Reshaping a nanobody against pyridoxamine 5'-phosphate oxidase

Our starting design is a nanobody modelled against a bacterial pyridoxamine 5'-phosphate oxidase. Its CDR3 loop lies among hydrophobic side chains and strand backbone, while CDR1 and CDR2 meet a more polar, arginine-rich patch.

Target sequence: MPDRRDDVLEYLDNHNVATLATVGPDGPWAAAVFYCNDGFALEFLSSPRSRHVQNLTHNSRCSAAIHEDYRGWTEIRGIQIEGVVRVLTDTRRAAAIARYESKFPMIRPDQAAEPIRAALERVEWYELIADRCFFTDNSLGFGHRDEIAVS

Starting nanobody: QVQLVESGGGLVQAGDSLTLSCAASGRTDDVEFMGWFRQHPGKEREFVASIDLYSGGTYYADSVKGRFTISRDDVKNMVYLQMNSLKPEDTAVYYCAAGGIQILIGGLKDAAYWGQGTQVTVSS

Predicted structure:
Amino acid sequence: MPDRRDDVLEYLDNHNVATLATVGPDGPWAAAVFYCNDGFALEFLSSPRSRHVQNLTHNSRCSAAIHEDYRGWTEIRGIQIEGVVRVLTDTRRAAAIARYESKFPMIRPDQAAEPIRAALERVEWYELIADRCFFTDNSLGFGHRDEIAVS
Amino acid sequence: QVQLVESGGGLVQAGDSLTLSCAASGRTDDVEFMGWFRQHPGKEREFVASIDLYSGGTYYADSVKGRFTISRDDVKNMVYLQMNSLKPEDTAVYYCAAGGIQILIGGLKDAAYWGQGTQVTVSS
Repeated sequence: MPDRRDDVLEYLDNHNVATLATVGPDGPWAAAVFYCNDGFALEFLSSPRSRHVQNLTHNSRCSAAIHEDYRGWTEIRGIQIEGVVRVLTDTRRAAAIARYESKFPMIRPDQAAEPIRAALERVEWYELIADRCFFTDNSLGFGHRDEIAVS
Repeated sequence: QVQLVESGGGLVQAGDSLTLSCAASGRTDDVEFMGWFRQHPGKEREFVASIDLYSGGTYYADSVKGRFTISRDDVKNMVYLQMNSLKPEDTAVYYCAAGGIQILIGGLKDAAYWGQGTQVTVSS
């Protein structure tokens, strides 16, 4: 049987933005972050002062959606992930930074413009560890959605 | 949810000065930067100036350095763009923008809040 895991990993490699759904005292919040991935784990940077990180400090449960702005029903493809977010430290942090810089070279220390360099001094690094992953692919039928094994 | 309202645009002569204002309201706790972009007729929006709301650092496009100054009033949640020595080339719709590091990484299309724009016209 073909394994859709590779299709999902390819989709993640070819997309740049995940919309995170977080929950805090003021209710749900949707925030777009640029991500890289280590398998099904989504890695991103953000300010600890952002609403989505404040929410994650309160409740580390998070879901994410990755998709395009499709013009028609039959073109819809997308990934939904449920999981928990953790702060990256030590070697995991260093590895995530290397992956992220490879994907987004404008943040590399030797290439970053002054506004980016200043903001990078205030960020922390995070990883969404997937518990469940779903892949919607309407090319296989209306509303076709597979749950993908993440381990 | 951040709402941005620009004011201060208008018609001026080359060499004149104008001050643009941007009032921010709503939930601003995840806004790290505010700035100004402009759109010349038939072109995409281009960066003009920004201010880092935590450090106070200011940043300018090369085309406006020395002529434009961005500043803020934290009590009023206001950001200002002082435009001096205006040239006909400065004619554009000027937009206030707000956001965080994601707008700096990917540009302003997906992660920024935008105002409605204010027209600045500089006649020769």

Numbering is sequential along each chain, not by an antibody scheme, and all substitutions are in the binder. Every structure and outcome here is computed, not measured. Each mutant is compared with the parent sequence, the best design so far.

We begin with F33P+G106H. F33 in CDR1 only grazes target P115, as G106 in CDR3 does target F34. Is predicted binding worse or better? Worse. No reliable pose emerges. Proline restricts the backbone and histidine adds bulk where there was none, so either could disturb its loop.

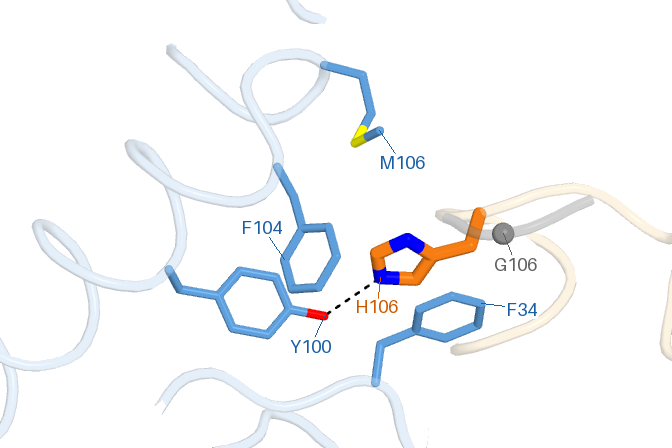
G106H near target F34, Y100, F104 and M106, with the old side chain gray, the new one orange and target residues blue. Throughout, dashed lines are the polar contacts of just the one model drawn; only those that persist from model to model count as bonds in the text.

In CDR3, I101 rests against target L45, A119 and V123, I105 nestles among target F34, L45, Y100, F104 and I107, and G106 brushes target F34. Does predicted binding rise after I101A+I105V+G106K? No, it falls sharply, and the placement becomes uncertain. Trimming two isoleucines while adding a charge probably suits this greasy surface poorly.

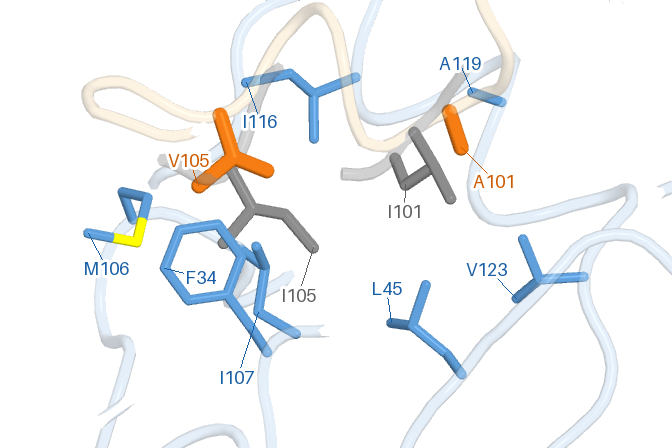
I101A and I105V with target F34, L45, I107, A119 and V123.

E32 in CDR1 forms a salt bridge with target R122, and Y59 in CDR2 leans on target E114 and P115. What is your verdict on E32Y+Y59K: help, hindrance or neither? A major hindrance, by prediction, with no dependable pose. Losing the charge pair, the aromatic contact or both may be responsible.

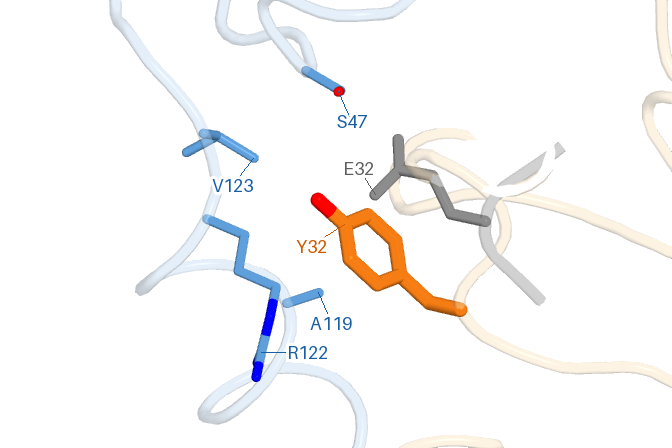
E32Y beside target S47, A119, R122 and V123.

R27 in CDR1 pairs with target D26 but also presses against the like-charged target R51. G99 in CDR3 has no lasting contact. Is R27W+G99Y predicted to bind more tightly or loosely? Much more tightly. W27 makes no stable contact, while Y99 settles against target P115. Binder F33 also gains target A118, and Y59 hydrogen-bonds to target E121. The ring against proline and relief from repulsion could both contribute. This mutant becomes the parent sequence.

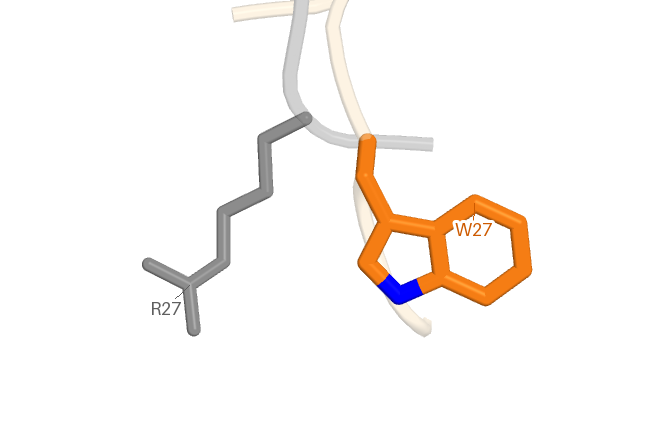
R27W with the two binders superposed and no target residue near enough to draw.

W27 now sits clear of the target, and Y54 in CDR2 lies against target R49. Is modelled binding worse or better with W27K+Y54R? Far worse. K27 hardly reaches target D26, and R54 sits near target R49 and R122, suggesting repulsion. Binder Y99 also loses target P115.

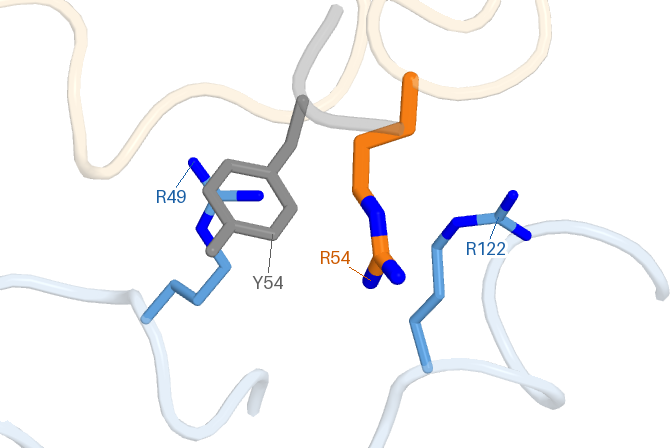
Y54R with target R49 and R122.

Now take W27K+D52E+Y54R, the same pair plus a change to D52, the CDR2 residue that forms a salt bridge with target R122. Does computed binding rise? No, it drops steeply. With no trustworthy pose we cannot trace why, but the longer acid evidently fails to rescue the pair.

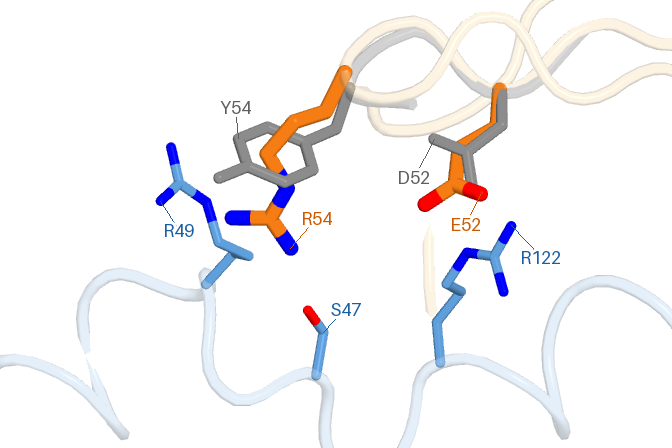
D52E and Y54R overlaid on the parent complex, with target S47, R49 and R122.

Leave W27 alone and change only the partners of target R122 and R49. Is D52E+Y54R a help, a hindrance or neither? A large predicted hindrance. E52 keeps the salt bridge and R54 still meets target R49, but binder Y59 and Q102 lose hydrogen bonds to target E121 and S46. The disturbance seems to spread beyond the substituted positions.

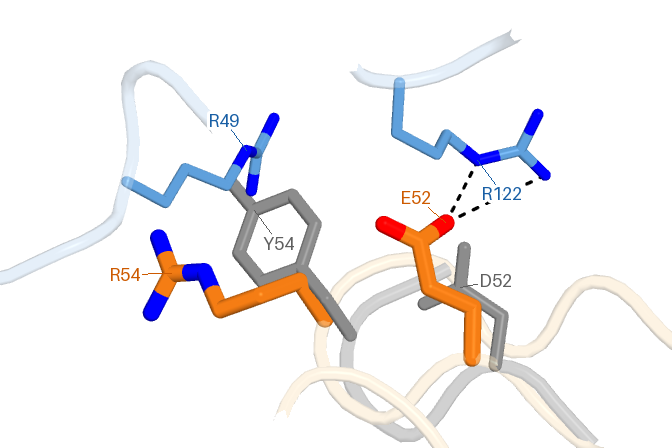
D52E and Y54R beside target R49 and R122.

Y54R+G57S replaces the tyrosine against target R49 and a CDR2 glycine with no regular contact. Should we expect tighter or looser binding? Much looser. S57 finds no partner, R54 lies close to target R49 and R122, and binder Q102 loses its bond to target S46. In this pose, crowded positive charge is a plausible cost.

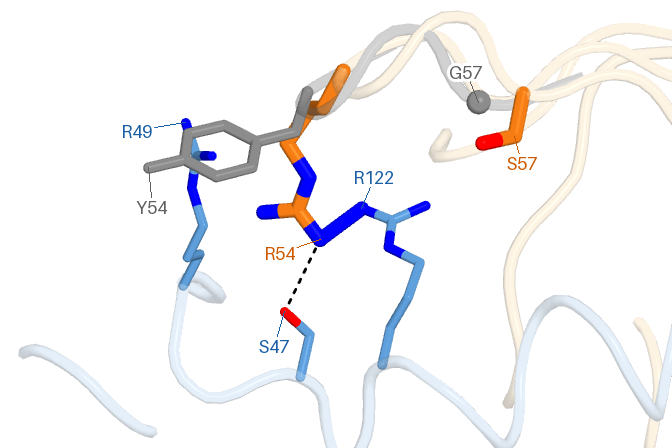
Y54R and G57S near target S47, R49 and R122.

In this parent E32 merely skims target S47, while D52 holds target R122. Is predicted binding worse or better with E32N+D52E? Neither; it is about unchanged, and we keep the parent. N32 lightly touches target S47 and R122, and E52 preserves the salt bridge. Either acid seems acceptable at 52, which casts suspicion on Y54R in the preceding mutants.

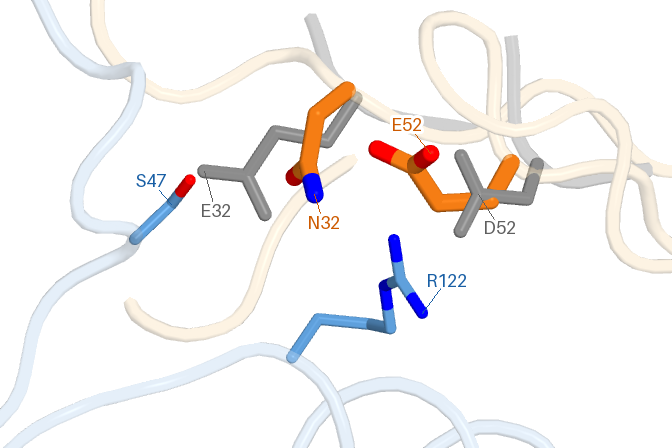
E32N and D52E with target S47 and R122.

Y99 covers target P115, and I101 touches target L45, A119, L120 and V123. Does modelled binding rise after Y99F+I101N? No, it falls a long way, leaving no clear pose. Phenylalanine keeps the ring, so a polar amide in hydrophobic surroundings is the likelier cause, though it is not tested alone.

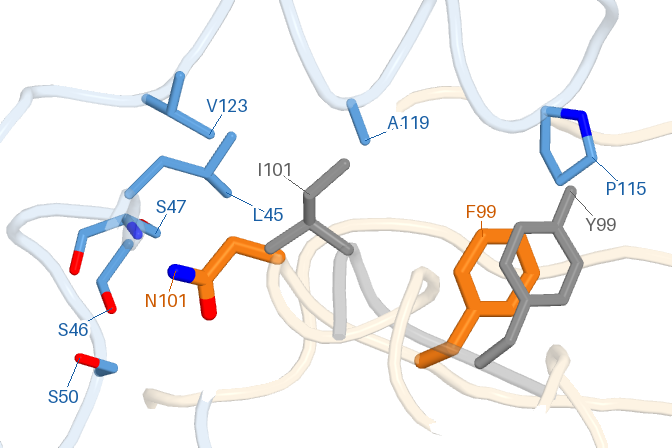
Y99F and I101N among target L45, S47, P115, A119 and V123.

Y54 contacts target R49, L104 in CDR3 contacts target P115 and I116, and I105 sits among target F34, Y100, F104 and I107. How would you judge Y54H+L104R+I105V? A severe hindrance, as computed, and the binder finds no convincing position. A charge at 104 and a shorter side chain at 105 could both weaken the hydrophobic contact.

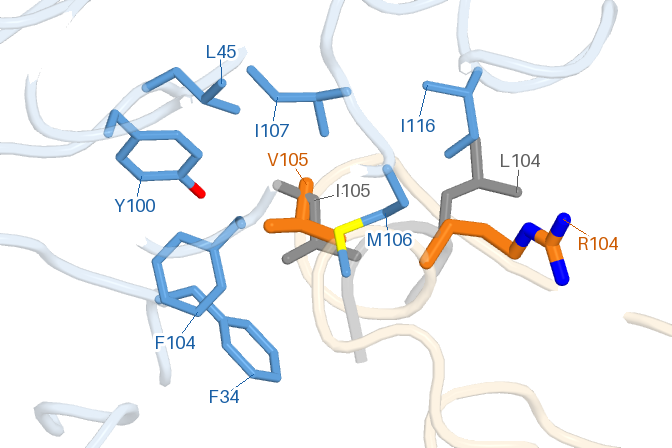
L104R and I105V with target F34, Y100, F104, I107 and I116.

Q102 in CDR3 touches target V33 and hydrogen-bonds to target S46 and the backbone of target F34 and L45. Y54 meets target R49, and D110 has no consistent partner. Is Y54E+Q102A+D110G predicted to be tighter or looser? Far looser. E54 forms salt bridges with target R49 and R122, but A102 loses hold, the pose moves, and binder I101 and L104 shed contacts. The new charge pairs apparently cannot replace the glutamine's anchorage.

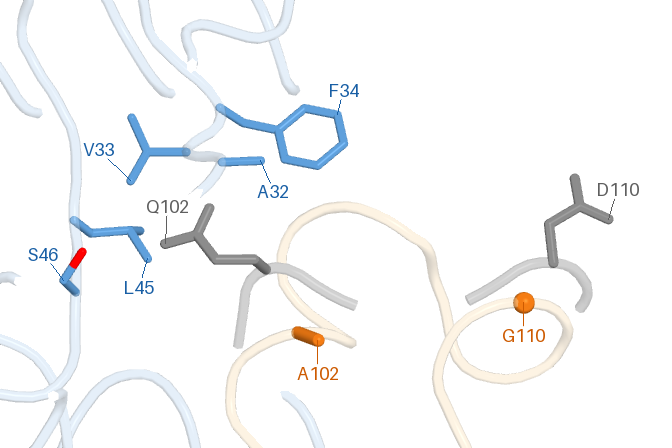
Q102A and D110G, with target V33, F34, L45 and S46.

D52 still pairs with target R122, and I103 in CDR3 makes no persistent contact. Is computed binding worse or better with D52E+I103R? Far better. The binder repositions, and E52 now hydrogen-bonds to target S47 and lies against target R49. In the framework, F37 meets target E114 and A118, and E44 forms a salt bridge with target R117. R103 has no stable partner, so its role is unexplained, but the new seating probably supplies the gain. Both substitutions join the parent sequence.

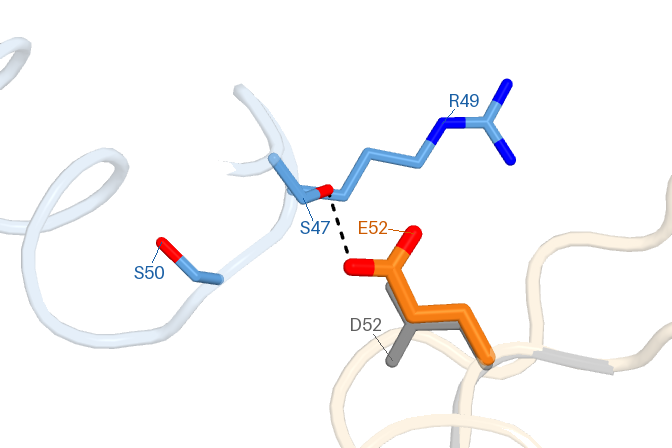
D52E with the two binders superposed, beside target S47, R49 and S50.

S55 in CDR2 now touches target R49, while L104 remains against target P115 and I116. Does predicted binding rise after S55A+L104W? No, it falls heavily. A55 touches target R49 and Q54, and W104 reaches target M106, I107, A112 and I116 but leaves P115. Binder I101 loses target S47 and V123, so the large ring may be displacing the loop.

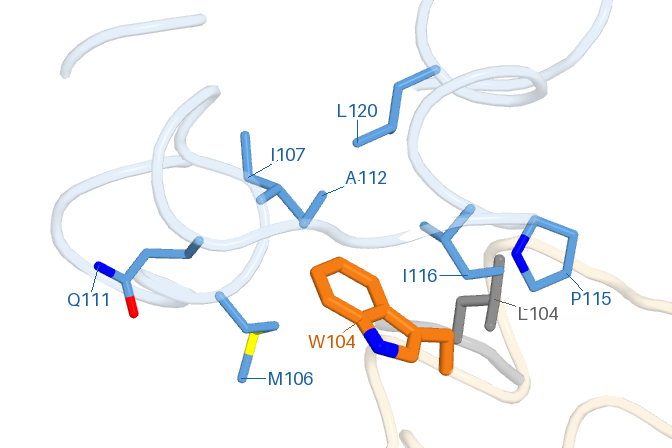
L104W among target M106, I107, A112, P115 and I116.

G57I+L104F changes that same leucine and a glycine that grazes target R49. Help, hindrance or neither? A substantial predicted hindrance. I57 meets target R49, and F104 takes the same partners as the tryptophan. Again binder I101 loses target S47, and Y59 its hydrogen bond to target R49. The repetition suggests that an aromatic at 104 costs more elsewhere than it gains.

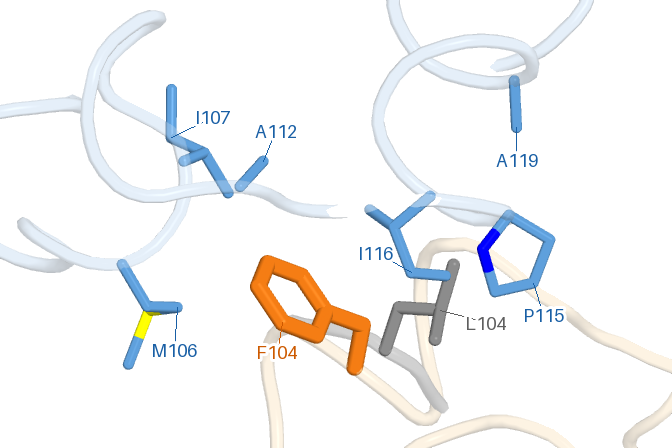
L104F with target M106, I107, A112, P115 and I116.

Y54 now rests on target S50 and R51, I105 contacts target F34, L45, Y100 and F104, and G106 skims target F34. Is Y54R+I105V+G106N tighter or looser in the model? Much looser. R54 moves to target R49, V105 loses target L45, and N106 makes only glancing contacts. The pose shifts, pulling binder F37 off target E114 and A118. A poorer CDR3 fit may be the cause.

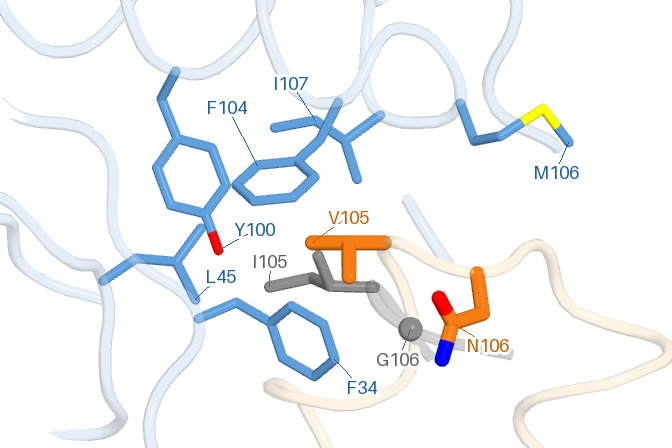
I105V and G106N near target F34, L45, Y100, F104 and M106.

Consider Y54R+G57S+L108G, with Y54 against target S50 and R51, G57 brushing target R49, and L108 in CDR3 lacking a firm contact. Is predicted binding worse or better? Better. R54 hydrogen-bonds to the backbone of target R49 and keeps the S50 and R51 contacts, despite R51's like charge. S57 also hydrogen-bonds to target R49, and G108 grazes target I116. Y54R+G57S fared badly earlier; the changed seating may now allow these bonds, though L108G could contribute. All three enter the parent sequence.

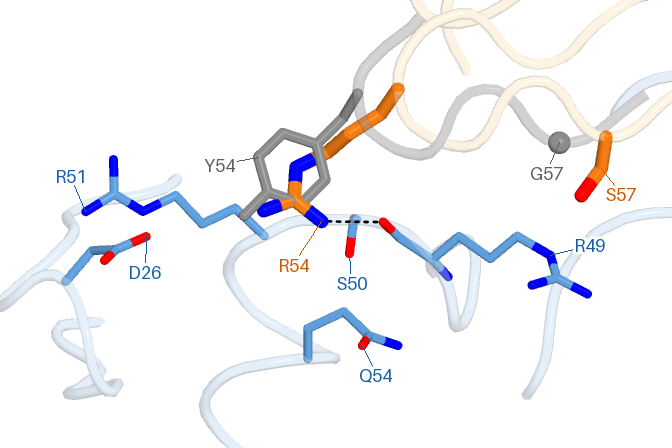
Y54R and G57S with target D26, R49, S50, R51 and Q54.

F33 lies against target R122, and Q102 touches target V33 while bonding to the backbone of target F34 and L45. Does computed binding rise after F33W+Q102K? No, it falls markedly, with no credible pose. Lysine cannot both donate and accept hydrogen bonds as glutamine's amide does, and tryptophan may be too bulky.

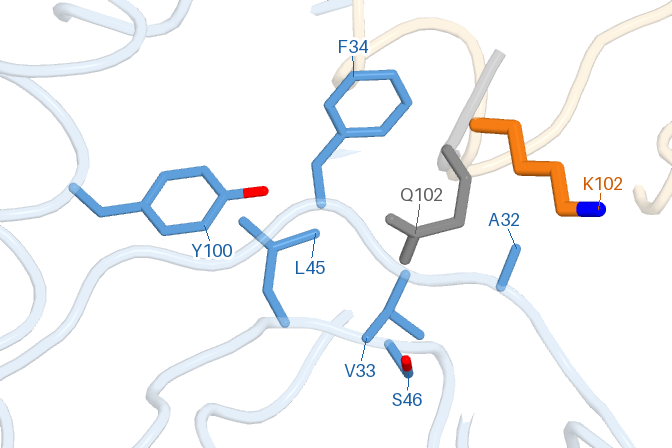
Q102K overlaid on the parent complex, with target V33, F34, L45 and S46.

The best design overall carries R27W+D52E+Y54R+G57S+G99Y+I103R+L108G. It is predicted to bind far better than the start, with a confidently modelled interface.

Final nanobody: QVQLVESGGGLVQAGDSLTLSCAASGWTDDVEFMGWFRQHPGKEREFVASIELRSGSTYYADSVKGRFTISRDDVKNMVYLQMNSLKPEDTAVYYCAAYGIQRLIGGGKDAAYWGQGTQVTVSS

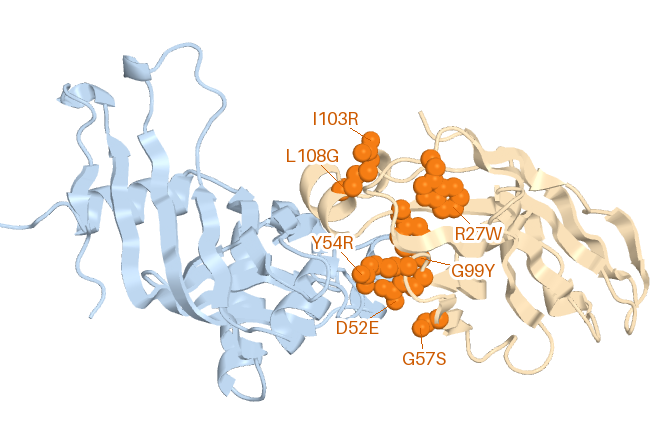
The final complex, with the target pale blue, the binder pale orange and the substituted side chains as orange spheres.

So what does this target want? Substitutions always come in groups here, so each assignment is an inference. The predictions favor an aliphatic CDR3 core: I101 against target S47 and V123, L104 against target P115 and I116, and I105 among target F34, L45, Y100 and F104. They favor glutamine at 102, bonded to the strand backbone, and binder aromatics, including Y99 and F37, around target P115, A118 and A119, with F33 and Y59 against target R122.

At the target's S47 to R51 loop, they favor polar partners: an acid at 52, serine at 57, and arginine at 54 when it can bond to the backbone. They argue against placing that arginine between target R49 and R122, shrinking the isoleucines, putting a ring or charge at 104, replacing Q102, or enlarging G106.